Our target is the RNA-binding protein KhpA from the Terrabacteria group, or possibly one domain of it: MAINYDVLIKNMVTPLVLHPEDVLVKTLADDGNELAIQVLVHEDDLGRVIGKGGKIASAIRTIVYAGASKEGKHVRIDIDAF

Our starting antibody Fv, numbered sequentially along each chain, is: VH: EVKLVESGGGLGQPGGSLRLSCATSGFTYGPYDDNWARQPPGKALEWLGFILEVWGVETTEYSASVKGRFTISRDNSQGILYLQMNTLRAEDSATYYCARDDFDDYSYWGQGTSVTVSS VL: DVLMTQTPLSLPVSLGDQASISCRFSQSLPHKYAPIFLEWYLQKSGQSPKLLIYKMSSRASGVPDRFSGSGSGTDFTLKISRVEAEDLGVYYCFQSPQTRFTFGGGTKLEIK

A model of the two together, with the target as the first chain:
């Protein structure tokens, strides 16, 4: 289950970036109902994944939260650079 | 060659409507951030709003000055960005620009189209 | 909304002078992403704006190295080390870390 969200997010982010080999999606915590996920990207790609006004990150969260809500889960996503 | 061309400007009436178009060509990849901005004669640039569509999620946002009156939309099959301007005011008189950001070190702008709203 | 004030409104110079243009926010921009989305544009008479600086300090393609951007907190600066005739026009700072984007009021760089 955590691997499914990790794969989903990685597949969304990888096409956006200049350094796909540096995309890391890591589940930091999973208690069955709540997931904390960290997305790490190359520093040159952070702006691409966040987007102006945060709109790319918001789109990522919208999609992931919709899937998580169907499974009765709440997901938090942090996006950072190495 | 990358190009953005605005059209649809002209004379409007207070309370009326106009629809501006921005034809985009020469772009090959990406989701794109598409924006509208305006510049009244002799005044500063004013950002109006953006549209982004990625993964089937459409996100829009508008400046307070036009929210509720203007709507941004995009026809991806034709490559056309629209600005629907309703409830026009004299203060909406300006040159209107479309702009596309390709994420990094480049921002593409059209040449502008003029809108005049008679008082 | 965070207000953005650009100064000066007019900056008369002689060719070869150093020029400095300031963009100040009414509140500190606390998120770690704020510098990534701070830009400077130049608009020459009768033309559309052109991007000069993105990510606060990175020069856009084709922009000469006499242009530099810097800043932190509430204060951001564009510097031109030696003004040339092609640099004349109106400069705008632009912020987009917040959902509603904003141009500064503009600075007209003009000959004394």
């Amino acid at each position: 289950m955590a691997i499914n969200y990790d794969v989903l997010i990685k597949n969304m982010v990888t096409p956006l970036v200049l350094h796909p080999e540096d995309v890391l999606v890591k589940t930091l915590a999973d208690d069955g109902n709540e997931l904390a996920i960290q997305v790490l990207v190359h520093e040159d790609d952070l702006g691409r994944v966040i987007g102006k006004g945060g709109k790319i990150a918001s789109a990522i969260r919208t999609i992931v939260y919709a899937g998580a809500s169907k499974e009765g889960k709440h997901v938090r996503i942090d996006i950072d650079a190495f | 060659e990358v190009k953005l061309v605005e059209s649809g400007g002209g004379l409007g009436q207070p309370g009326g409507s106009l629809r501006l178009s921005c034809a985009t060509s020469g772009f090959t990849y990406g989701p794109y951030d598409d924006n509208w901005a305006r510049q009244p004669p002799g005044k500063a640039l004013e950002w109006l709003g953006f549209i982004l569509e990625v993964w089937g999620v459409e996100t829009t946002e508008y400046s307070a000055s036009v929210k509720g009156r203007f709507t941004i939309s995009r026809d991806n099959s034709q490559g056309i960005l629209y600005l629907q301007m309703n409830t026009l005011r004299a203060e909406d008189s300006a040159t209107y620009y479309c702009a596309r950001d390709d994420f990094d070190d480049y921002s593409y702008w059209g040449q502008g189209t003029s809108v005049t709203v008679s008082s | 909304d965070v207000l953005m004030t650009q100064t000066p409104l007019s900056l008369p110079v002689s060719l070869g002078d150093q020029a400095s243009i300031s963009c100040r926010f009414s509140q500190s921009l606390p998120h770690k992403y704020a510098p990534i989305f701070l830009e400077w544009y130049l608009q020459k008479s009768g033309q559309s704006p052109k991007l000069l600086i993105y990510k606060m300090s990175s020069r856009a393609s084709g922009v000469p190295d006499r242009f530099s951007g810097s800043g932190s907190g509430t204060d951001f600066t564009l510097k031109i080390s030696r003004v040339e005739a092609e640099d004349l026009g109106v400069y705008y700072c632009f912020q987009s870390p917040q959902t509603r984007f904003t141009f500064g009021g503009g600075t007209k760089l003009e000959i004394k």

Every structure and every effect on binding here comes from computation, not experiment.

Under heavy-chain L52Q + light-chain S96F + light-chain T99R, predicted binding is severely impaired. Originally, heavy-chain Leu52 rests against target Lys55 and Ile56, and light-chain Ser96 makes a backbone hydrogen bond with target Gly53. The variant cannot be placed reliably, so contacts offer no explanation.

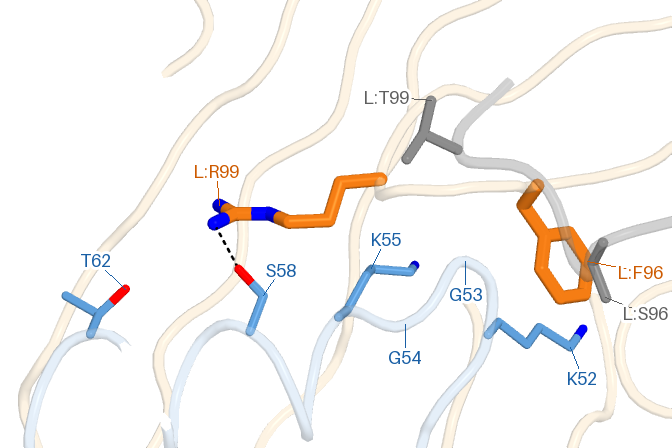
Light-chain S96F + T99R near target Lys52, Gly53 and Lys55, with old side chains gray, new ones orange and target residues blue. Throughout, dashed lines are the polar contacts of just the one model drawn; the description keeps to bonds found in a majority of the models.

If the binder takes on heavy-chain D101E + D102H, engagement is expected to be preserved. Glu101 keeps the salt bridge to target Lys52, and His102 merely grazes target Arg48. The starting design remains our incumbent, the best so far.

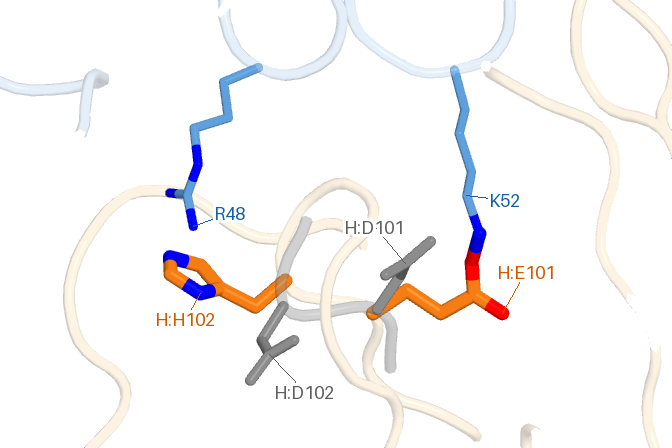
Heavy-chain D101E + D102H with target Arg48 and Lys52.

Should the binder carry heavy-chain F103L + light-chain S96A, its predicted affinity will hold steady. Leu103 trades target Ile56 for Leu16, stays against target Arg48 and adds a hydrogen bond there through its backbone. Ala96 keeps serine's contacts, suggesting that the hydroxyl is dispensable. Neither edit is kept.

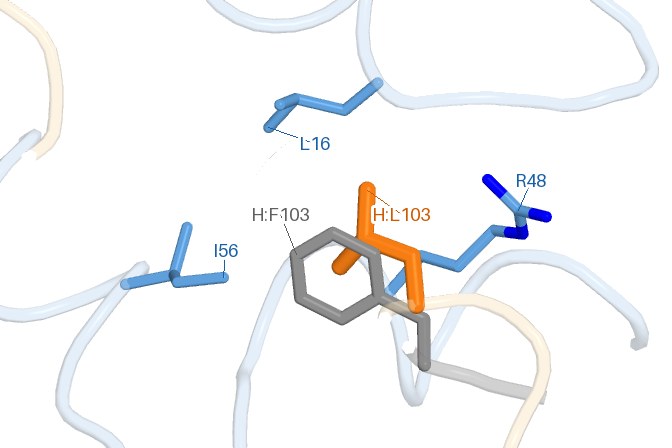
Heavy-chain F103L with target Leu16, Arg48 and Ile56.

Light-chain Y33F + K55L is predicted to impair binding. Tyr33 lies on target Leu46 and Ile50 and hydrogen-bonds to the backbone of target Ile79. Phenylalanine, lacking the hydroxyl, holds only Leu46. That may be the cost, though the other edit also removes a positive charge near target Asp44.

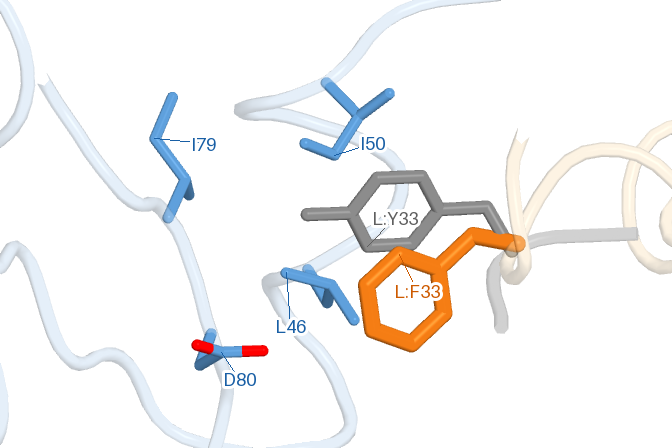
Light-chain Y33F with target Leu46, Ile50, Ile79 and Asp80.

In this model, heavy-chain D101E + heavy-chain D104Q + light-chain F37T appears to leave the binder worse at binding. Glu101 keeps its salt bridge, but Gln104 loses the one to target Arg48. Phe37 covers target Gly47, Ile50, Gly51 and Lys52. Glycines leave the backbone exposed for a flat ring to lie on, and threonine is probably too short to substitute.

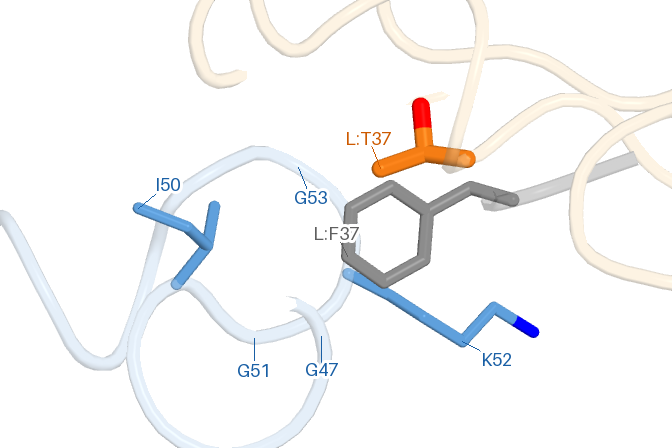
Light-chain F37T with target Gly47, Ile50, Gly51 and Lys52.

Predicted binding under heavy-chain P31A + D104S is improved. Ser104 gives up the salt bridge to target Arg48, and heavy-chain Asp33 loses its own to target Lys55. However, heavy-chain Tyr29 now lies against target Val17 and hydrogen-bonds to the target backbone at Pro15 and Val17. Removing the rigid proline may let CDR-H1 settle, though we cannot separate the edits. This becomes the incumbent.

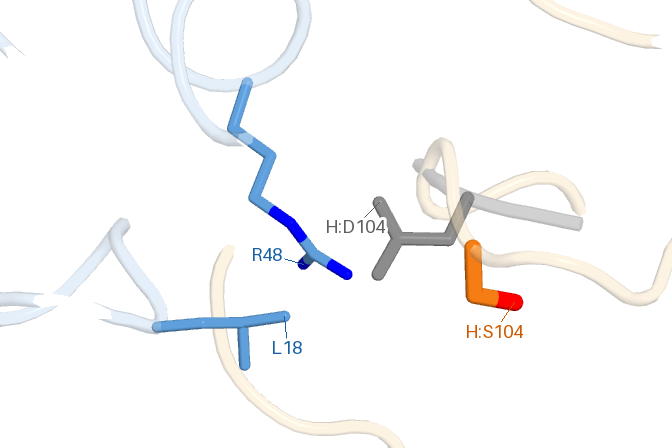
Heavy-chain D104S with target Leu18 and Arg48.

With light-chain I36Y + Q98L, engagement is expected to be badly impaired. Tyr36 keeps isoleucine's contact with target Leu46 and adds Gly47, while position 98 still only brushes target Gly53. Farther away, heavy-chain Tyr29 loses its bond to target Pro15. The larger ring may shift the binder, but the contacts hardly explain so large a drop.

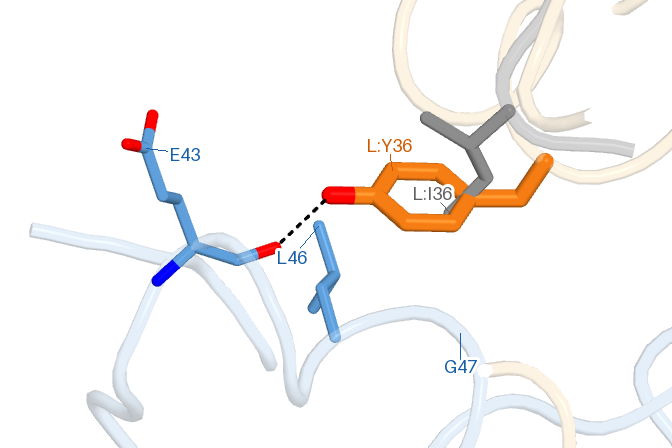
Light-chain I36Y with target Glu43, Leu46 and Gly47.

Should the binder carry heavy-chain D33E + heavy-chain W55F + light-chain P97A, its predicted affinity will rise. Phe55 gives up target Ile56 but keeps the hydrophobic helical patch of Met12, Leu16, Ala59, Ile60 and Ile63, so a smaller ring seems sufficient. The longer Glu33 reaches target Lys52, and heavy-chain Glu61 gains a salt bridge to target Lys55. Ala97 remains peripheral. All three edits enter the incumbent, sharing the credit.

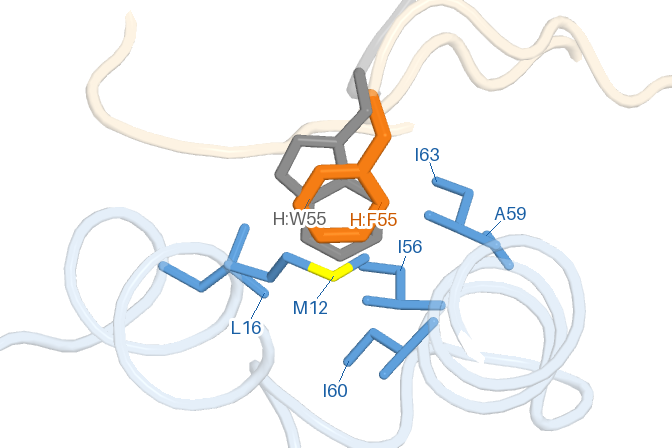
Heavy-chain W55F with target Met12, Leu16, Ala59, Ile60 and Ile63.

Heavy-chain V57I + light-chain S96G is predicted to improve binding. Val57 has no stable contact in the incumbent, whereas the longer isoleucine reaches target Ala59, Thr62 and Ile63. Gly96 stops pressing on target Lys52 but keeps the backbone bond to Gly53. Perhaps it makes room, since light-chain Phe94 and heavy-chain Glu33 both gain contacts with that lysine. We carry both edits forward.

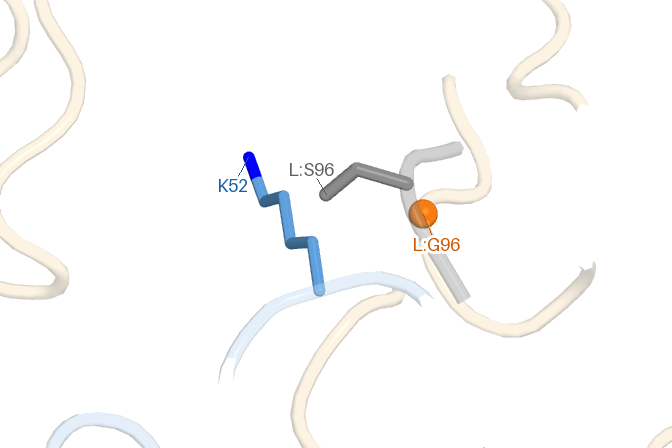
Light-chain S96G with target Lys52.

In this model, heavy-chain F55V + heavy-chain S104W + light-chain G96Q appears to leave the binder far worse at binding. Val55 touches only target Ile63, abandoning the patch that the ring covers. Trp104 leans on target Arg48, Gln96 puts a side chain back against target Lys52, and heavy-chain Tyr29 loses its backbone bonds. Both lost hydrophobic burial and crowding could contribute.

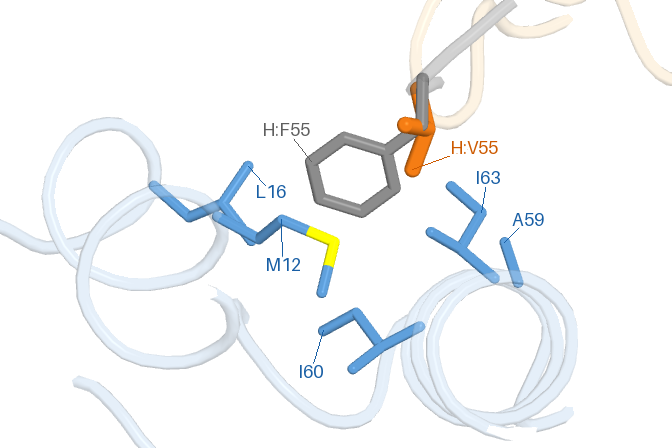
Heavy-chain F55V with target Met12, Leu16, Ala59, Ile60 and Ile63.

Under heavy-chain A31H + light-chain Y33D, modelled binding is impaired. His31 loses alanine's faint contact with target Leu16 and Ile56, and nearby Tyr29 again loses its bonds. Asp33 touches target Leu46 in place of Ile50, and a carboxylate is probably a poor partner for either greasy side chain.

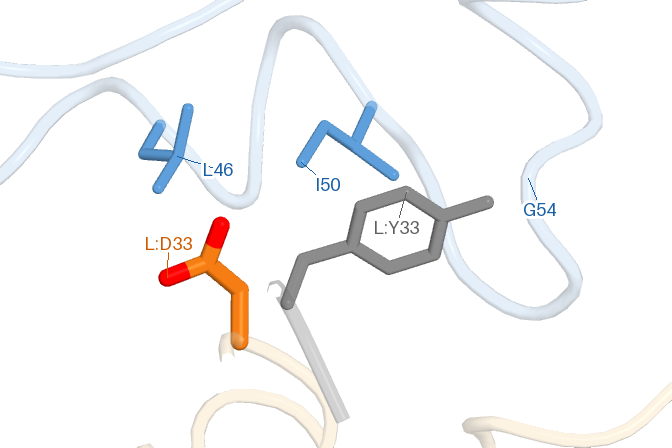
Light-chain Y33D with target Leu46 and Ile50.

If the binder takes on heavy-chain L52F + heavy-chain F103L + light-chain L29S, engagement is expected to be preserved. Phe52 keeps target Lys55 and Ile56, and light-chain position 29 stays out of contact. Leu103 swaps the ring's broad coverage for a backbone bond with target Arg48. Heavy-chain Glu33 gains a salt bridge to target Lys55, perhaps compensating. Notice that heavy-chain Tyr29 loses its bonds here too, so that loss need not be costly. The incumbent stays.

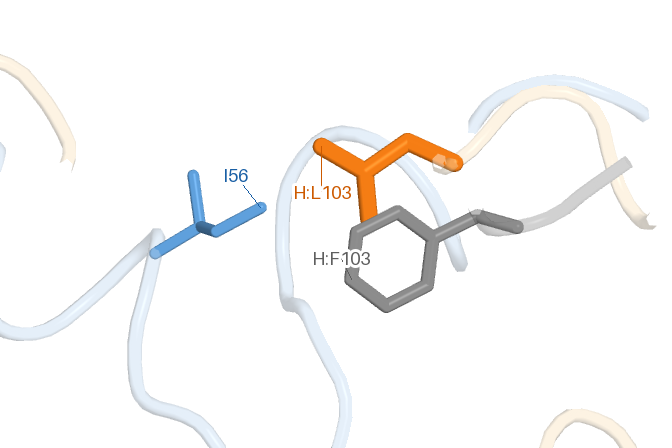
Heavy-chain F103L with target Ile56, the old binder laid onto the new pose.

Should the binder carry heavy-chain F103T + light-chain F37L + light-chain G96L, its predicted affinity will fall sharply. Phe103 spans target Gly47, Arg48, Gly51, Lys52 and Ile56, but threonine holds only Gly51. Leu37 just skims the target's glycine-rich loop, and Leu96 presses on Lys52. Removing both rings probably leaves this stretch poorly covered.

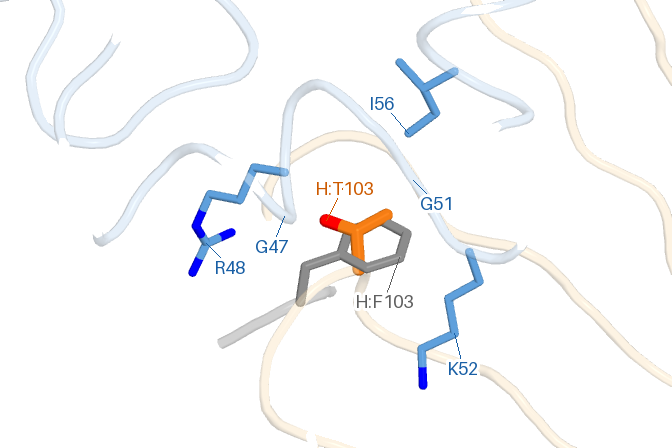
Heavy-chain F103T with target Gly47, Arg48, Gly51, Lys52 and Ile56.

Heavy-chain F103L + heavy-chain S104D + light-chain Q98H is predicted to impair binding. Asp104 restores the salt bridge to target Arg48, yet Leu103 holds only that arginine and heavy-chain Tyr29 loses its bonds. His98 stays marginal. Leucine is tolerated in other variants, so we cannot simply blame it, but the recovered salt bridge does not rescue this combination.

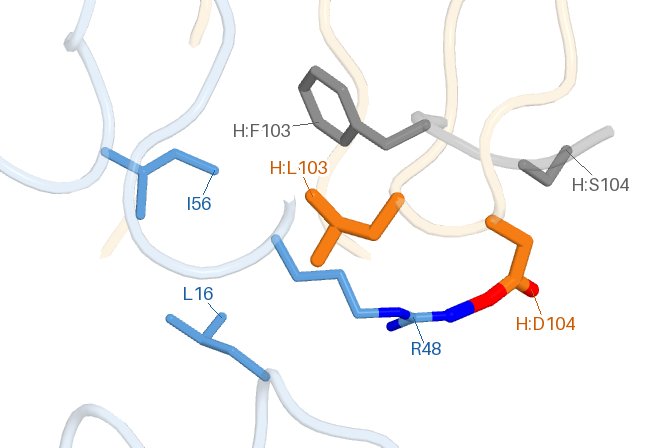
Heavy-chain F103L + S104D with target Leu16, Arg48 and Ile56, the old binder laid onto the new pose.

In this model, heavy-chain A31L + light-chain G96W appears to leave the binder much worse at binding. Leu31, like alanine, only grazes the target. Trp96 keeps the bond to target Gly53 and adds contact with Gly51 and Lys52, while heavy-chain Tyr29 loses its bonds. Bulk at position 96 may push the binder askew, so extra contact need not mean a better fit.

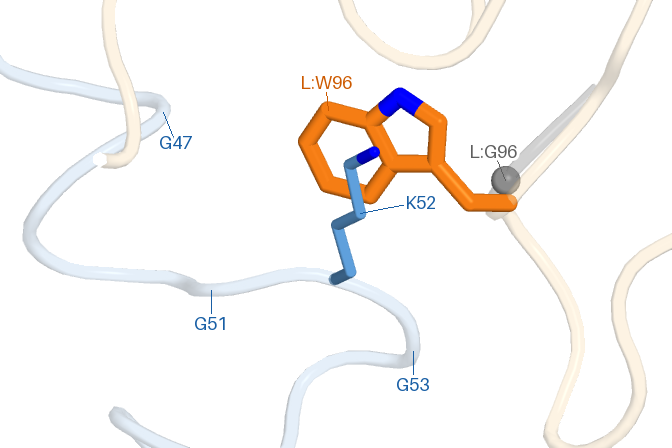
Light-chain G96W with target Gly47, Gly51, Lys52 and Gly53.

Predicted binding under heavy-chain D101L + light-chain Y33F is impaired. Leucine cannot replace aspartate's salt bridge to target Lys52, and heavy-chain Glu33 loses its bond to that lysine's backbone. Light-chain Phe33 actually broadens its contact from target Ile50 to Leu46 and Asp80, which makes the lost charge the likelier cause.

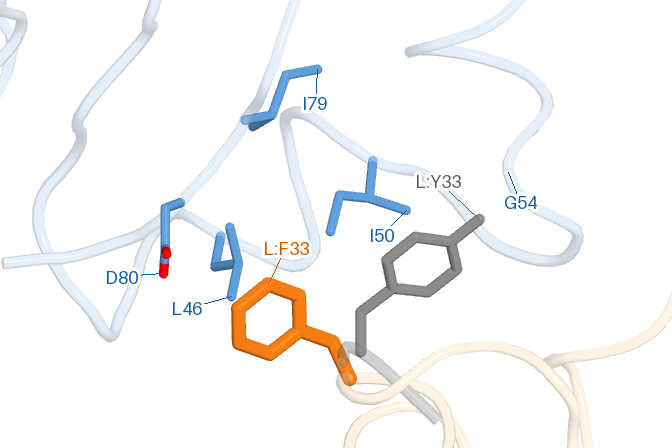
Light-chain Y33F with target Leu46, Ile50 and Asp80.

With heavy-chain Y29V + light-chain F37N, engagement is expected to be severely impaired. Val29 retains target Leu18 but has neither the reach nor the hydroxyl for tyrosine's bonds to the target backbone. Asn37 holds only target Lys52, uncovering Gly47, Ile50 and Gly51. Either missing ring could matter.

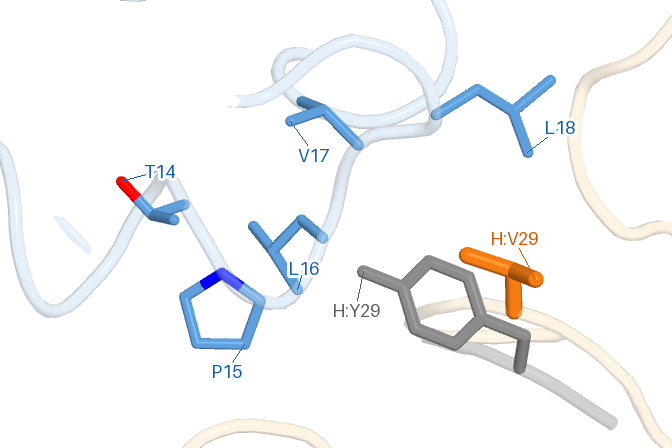
Heavy-chain Y29V with target Pro15, Val17 and Leu18.

Our best design is therefore the incumbent carrying heavy-chain P31A + D33E + W55F + V57I + D104S and light-chain S96G + P97A. It has a confidently modelled interface and is predicted to bind far better than the start.

Its sequence is: VH: EVKLVESGGGLGQPGGSLRLSCATSGFTYGAYEDNWARQPPGKALEWLGFILEVFGIETTEYSASVKGRFTISRDNSQGILYLQMNTLRAEDSATYYCARDDFSDYSYWGQGTSVTVSS VL: DVLMTQTPLSLPVSLGDQASISCRFSQSLPHKYAPIFLEWYLQKSGQSPKLLIYKMSSRASGVPDRFSGSGSGTDFTLKISRVEAEDLGVYYCFQGAQTRFTFGGGTKLEIK

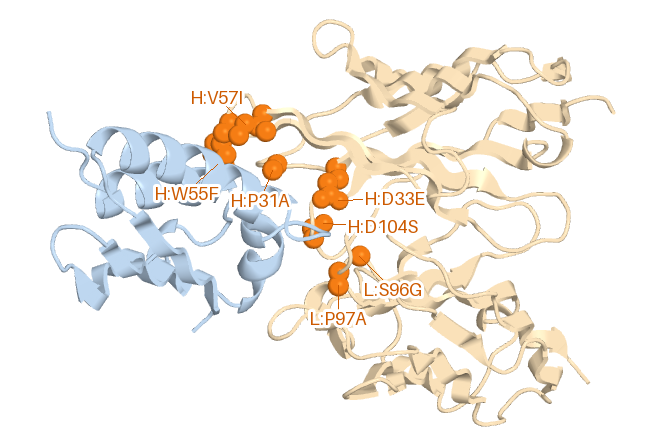
The whole final complex, with the target pale blue, the binder pale orange and side chains that differ from the start as orange spheres.

So what does KhpA want? Around the target's glycine-rich loop, the predictions favor aromatic cover from light-chain Phe37 and heavy-chain Phe103, although leucine can sometimes replace the latter. They favor acids at target Lys52, supplied by heavy-chain Asp101 and light-chain Glu39, with heavy-chain Glu33 reaching its backbone. Light-chain position 96 does best as glycine, bonded to target Gly53.

On the target's hydrophobic helices, they favor a ring at heavy-chain position 55, isoleucine at 57 and a hydrophobe at 52. Toward the edges, they favor heavy-chain Tyr29 at target Pro15 and Val17, light-chain Tyr33 at target Ile50, light-chain Ile36 at target Leu46, and small residues at heavy-chain positions 31 and 104.

They argue against bulk at light-chain position 96, replacing light-chain Phe37, removing the charge at heavy-chain position 101, and sacrificing other contacts for a salt bridge to target Arg48. Every variant combines edits, so each of these preferences remains an inference.